A binder for this putative Fis-like DNA-binding protein from Pseudomonadota faces a mixed chemical surface. The site lies mostly on helices, where leucine, valine and methionine side chains sit among tyrosines and charged groups. Covering the nonpolar parts releases water favorably, but any polar group covered with them needs a new partner.

Target sequence: MESPAYTKQDKYNENDIKTDSRLADTVRLALGKYFEDLDGHAGNDLYRMVIDEVEKPLLDMVMQQMGGNQTHAAQILGITRSTLRKKLKRHQLD

Starting binder, a helical miniprotein of 75 residues: MSEEERQELLRLYEELLKVAEELYKKLNEKDKKILRAGIFVFRDAYERLKAGFRPIFSKEDLEMFIQTFKELIAQ

All structures and outcomes here are computed predictions, and none has been tested experimentally. Each trial makes one or two swaps in the template, the best binder design up to that point.

## Trial 1: positions 37 and 38

Swapping A to P at position 37 and G to A at position 38, in helix 2, gives a design that is superior by the score. Where A37 only grazed the target, proline rests against target M61 and V62, and the new methyl at 38 meets target V27. Closer nonpolar packing probably helps, though neither swap is tested alone. Both enter the template.

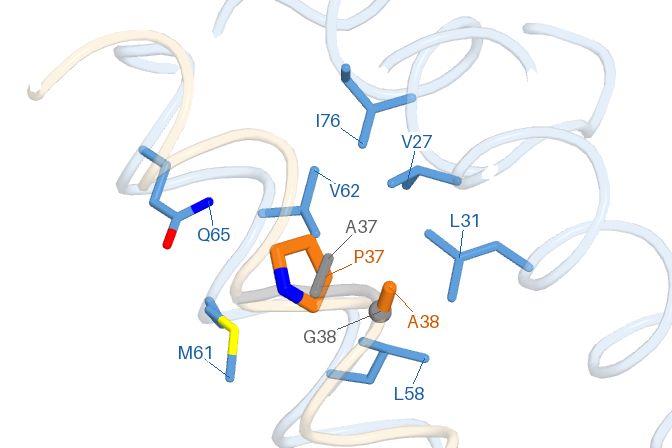
A to P at position 37 and G to A at position 38, with old side chains gray, new ones orange, and target residues including V27, M61 and V62 blue. In every panel, a dashed line is a polar contact in that particular model; the description keeps to bonds found in a majority of the models.

## Trial 2: position 65

F to W at position 65, in helix 3, is superior by the score and is kept. Both rings lie against target T26 and A30, while binder F57 trades target A30 for Y34. The larger indole may cover these small side chains more fully.

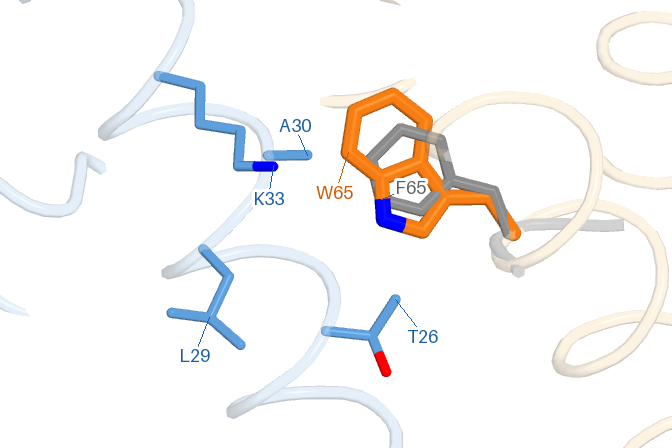
F to W at position 65, with target T26, L29, A30 and K33.

## Trial 3: position 54

With R to Y at loop position 54, the design is superior by the score and becomes the template. Arginine formed a salt bridge with target D37 and a hydrogen bond to H41; tyrosine merely brushes target Y47. These contacts do not explain the gain.

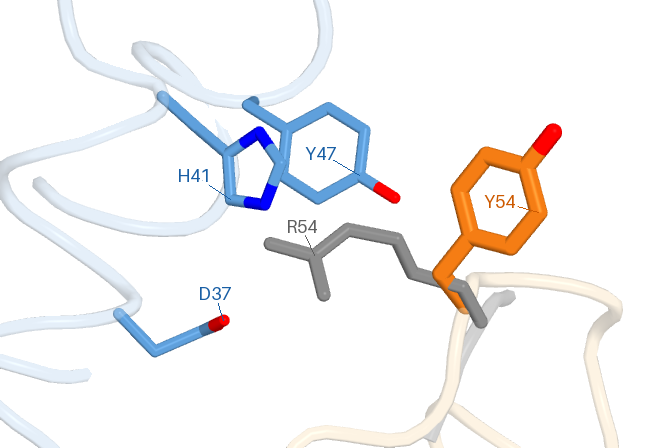
R to Y at position 54, with target D37, H41 and Y47.

## Trial 4: positions 13 and 34

Y to H at position 13 and I to V at position 34 leave the score about level, so the template stands. Position 13, in helix 1, has no stable target contact either way. In helix 2, valine keeps isoleucine's contacts with target L23, A24 and V27 and adds I76, suggesting that either branched side chain suits this patch.

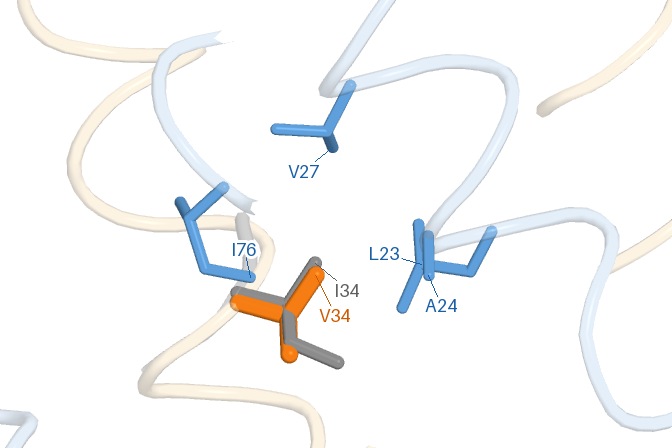
I to V at position 34, with target L23, A24, V27 and I76.

## Trial 5: positions 33 and 71

K to R at position 33 with E to L at position 71 is far inferior by the score and is discarded. Binder residue 33 loses its packing and backbone hydrogen bond with target Q65. Residue 71 gives up a salt bridge to target R22 and, in a different pose, meets target V62, M66 and I76. The new leucine may favor a competing arrangement.

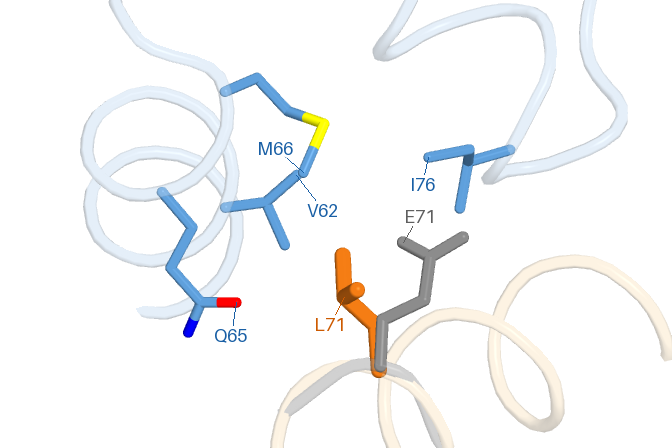
E to L at position 71, with target V62, M66 and I76 and the old binder overlaid on the new pose.

## Trial 6: positions 31 and 34

In helix 2, D to R at position 31 and I to L at position 34 prove far inferior by the score. Arginine replaces a like-charge approach to target D20 with salt bridges to D16 and D20, and leucine additionally reaches target M61. However, the pose shifts, separating binder K30 from target D20 and binder K33 from target Q65. The losses apparently outweigh the new charge pairs, and neither swap is kept.

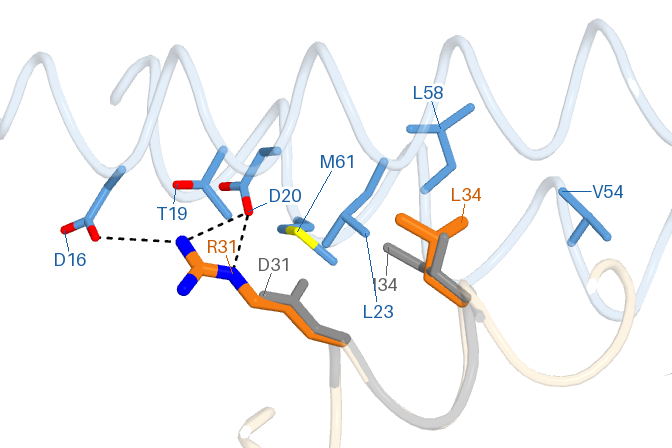
D to R at position 31 and I to L at position 34, with target D16, D20, L23 and M61 and the old binder overlaid on the new pose.

## Trial 7: position 23

L to E at position 23, in helix 1, is far inferior by the score and is dropped. The binder's leucine only skimmed the target's L23, yet the variant cannot be placed reliably. Perhaps this leucine supports the binder's own fold, a role that a charged group would fill poorly.

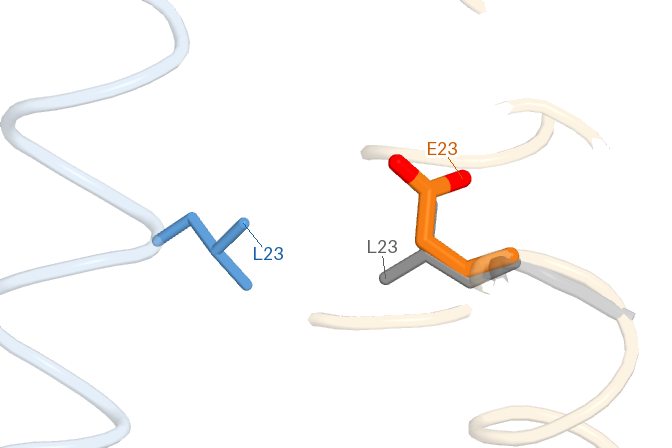
L to E at binder position 23, overlaid on the earlier pose beside target L23.

## Trial 8: positions 53 and 61

Combining F to L at position 53 with D to I at position 61 makes the design far inferior by the score. The loop phenylalanine lay against target L46, Y47 and V50, whereas leucine finds no lasting contact. In helix 3, isoleucine still touches target K33 but cannot keep aspartate's salt bridge to it. Either loss could matter, and the template is unchanged.

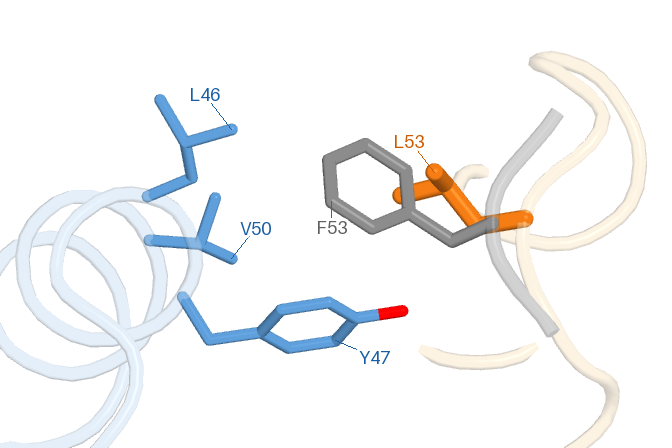
F to L at position 53, with target L46, Y47 and V50.

## Trial 9: positions 30 and 34

K to N at position 30 and I to Q at position 34 are together far inferior by the score and are set aside. Asparagine loses the salt bridge to target D20. As the pose shifts, residue 34 leaves target L23, A24 and V27 for P57 and M61, hydrogen bonding to target D60. An amide plausibly suits the original nonpolar patch poorly.

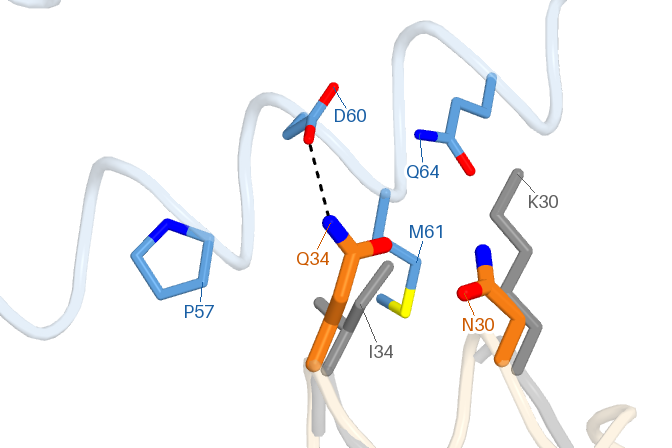
K to N at position 30 and I to Q at position 34, with target P57, D60, M61 and Q64 and the old binder overlaid on the new pose.

## Trial 10: position 35

L to I at position 35, in helix 2, is roughly equivalent by the score and is not adopted. Leucine lightly touched target L23 and V27; isoleucine sits more firmly on the former, but binder K30 loses its salt bridge to target D20. The effects may cancel.

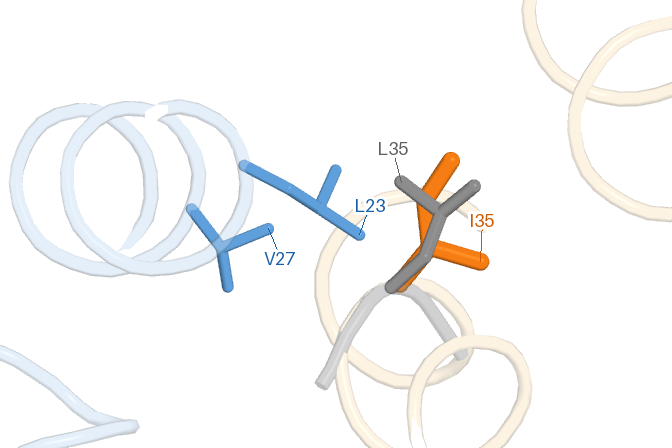
L to I at position 35, with target L23 and V27.

## Trial 11: positions 23 and 40

A design with L to F at position 23 and F to M at position 40 is far inferior by the score and is rejected. No dependable pose emerges. Binder F40 had covered target P57, L58 and M61, which flexible methionine may do less well, but a ring at 23 could also disturb the binder's fold.

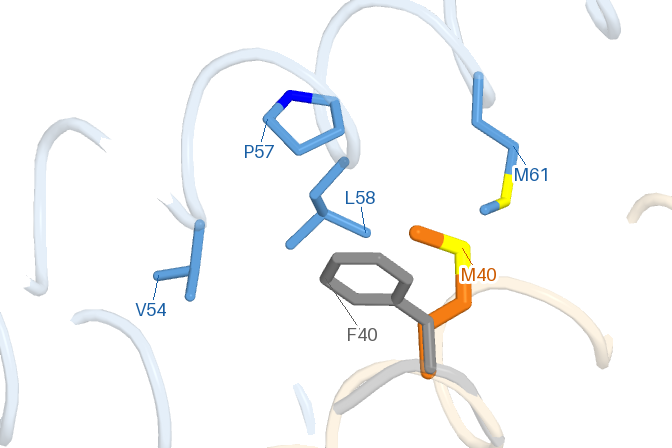
F to M at position 40, overlaid on the earlier pose with target V54, P57, L58 and M61.

## Trial 12: positions 13 and 27

Y to H at position 13 with L to A at loop position 27 is superior by the score, and both swaps join the template. Residue 13 still lacks a stable target contact, and alanine gives up leucine's contact with target L23. Elsewhere, binder R48 gains a hydrogen bond to target Y47 and binder W65 reaches target K33, so the benefit may be indirect.

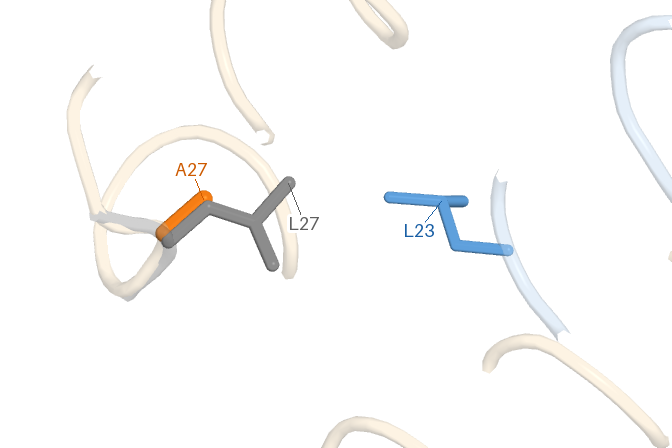
L to A at position 27, with target L23.

## Trial 13: positions 42 and 44

Swapping F to Y at position 42 and D to V at position 44, in helix 2, yields a far inferior design by the score. Either ring at 42 meets target A30. Valine retains target V54 but loses aspartate's hydrogen bond and packing with target Y34, and binder R48 loses its bond to target Y47. These polar losses are a plausible cause, and the template stays.

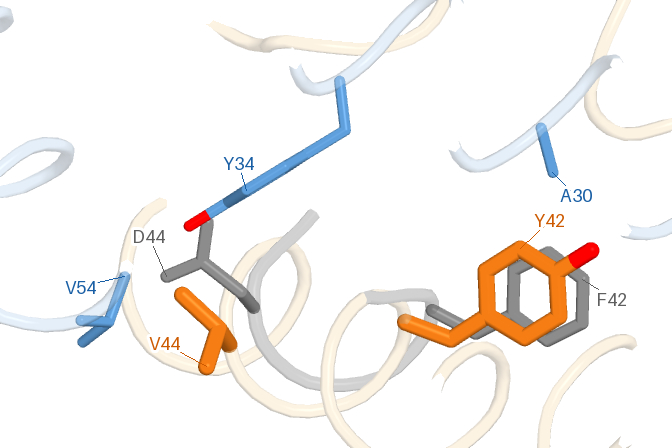
F to Y at position 42 and D to V at position 44, with target A30, Y34 and V54.

## Trial 14: positions 18 and 44

Two charge reversals, K to E at position 18 and D to K at position 44, are far inferior by the score and are dropped. The binder's placement becomes uncertain. Binder K18, in helix 1, had no persistent target contact, so suspicion falls on 44, where lysine cannot accept a hydrogen bond from target Y34, although the swaps are not separated.

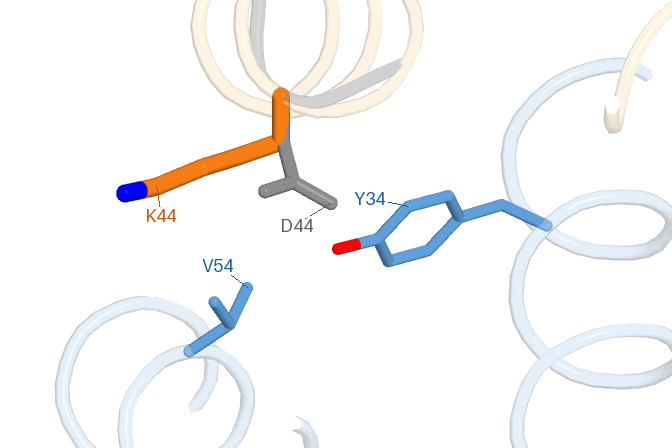
D to K at position 44, overlaid on the earlier pose with target Y34 and V54.

## Trial 15: positions 36 and 72

R to Y at position 36 with L to M at position 72 is inferior by the score and is not retained. Tyrosine keeps target M61 but lacks arginine's hydrogen bond to target Q65, and binder K33 loses its bond there too. Methionine, in helix 3, keeps target L23 and adds R22, seemingly too little to compensate.

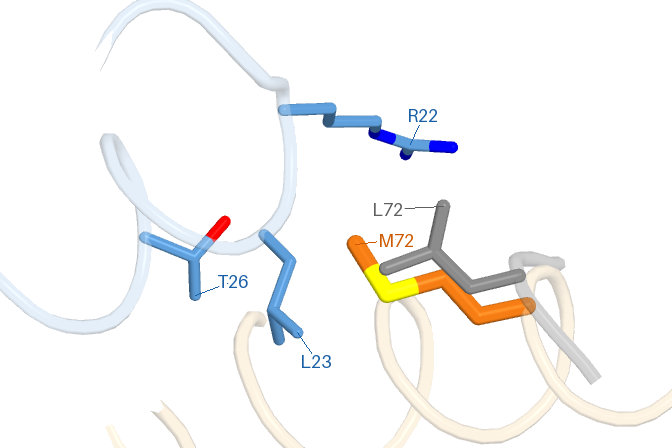
L to M at position 72, with target R22, L23 and T26.

## Trial 16: positions 23 and 56

With L to Y at position 23 and I to T at loop position 56, the design is far inferior by the score and is discarded. Residue 23 still only skims target L23, while threonine keeps target Y34 and D37 and adds a hydrogen bond to the latter. Binder K33, R36 and R48 lose contacts, suggesting a disturbance beyond the swapped sites.

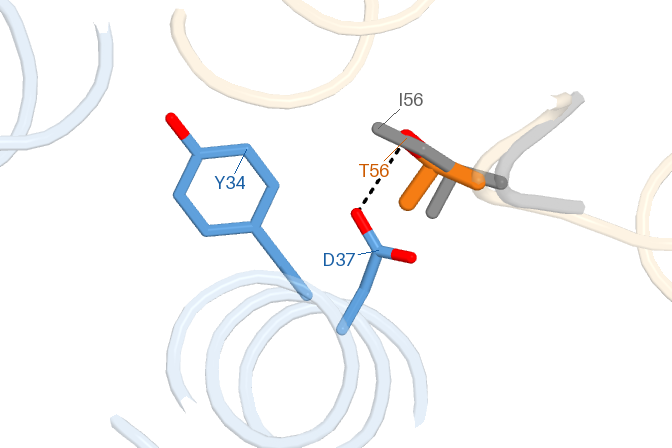
I to T at position 56, with target Y34 and D37.

## Trial 17: positions 69 and 75

F to I at position 69 and Q to L at position 75 come out far inferior by the score, and neither is kept. The variant has no trustworthy pose. Binder F69, in helix 3, rested on target L23 and T26, whereas the terminal glutamine hardly reached target R22, so losing the ring is the likelier, though unproven, cause.

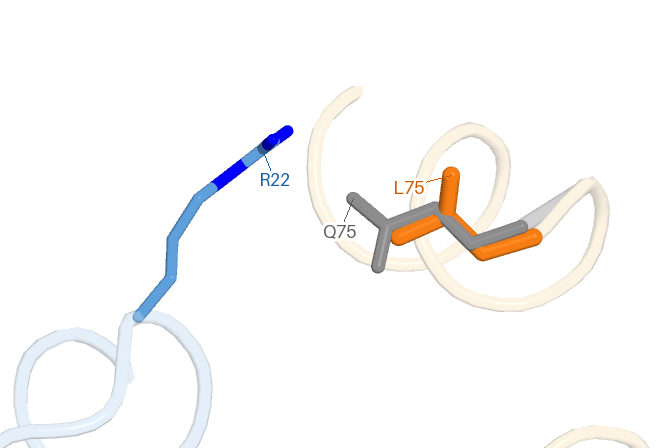
Q to L at position 75, overlaid on the earlier pose with target R22.

## The resulting design and its interface

The best design is the template from trial 12, carrying H13, A27, P37, A38, Y54 and W65. It is far superior to the start by the score, and its interface is predicted with confidence.

Final sequence: MSEEERQELLRLHEELLKVAEELYKKANEKDKKILRPAIFVFRDAYERLKAGFYPIFSKEDLEMWIQTFKELIAQ

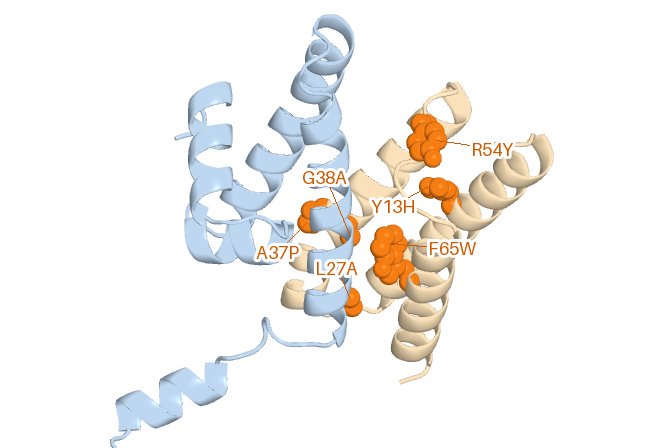
The final complex, with the target pale blue, the binder pale orange, and side chains that differ from the start as orange spheres.

The predictions favor a nonpolar face on binder helix 2: isoleucine or valine at 34 against target L23, A24 and V27, compact proline and alanine at 37 and 38, and binder F40 and V41 around target L58. They also favor aromatic rings at 65 and 69 over target T26, with tryptophan preferred to phenylalanine at 65, and at 53 against target Y47.

Around this face, the favored designs keep matched polar partners. Binder D44 and R48 bond to target Y34 and Y47, binder K33 and R36 engage target Q65, and acids at 61 and 71 pair with target K33 and R22.

The predictions argue against replacing binder L23 with a charged or aromatic residue, putting an amide at 34, removing the rings at 40, 53 or 69, or giving up the paired acids. Most of these cautions rest on double swaps, so they are firmer for the combinations than for any single position.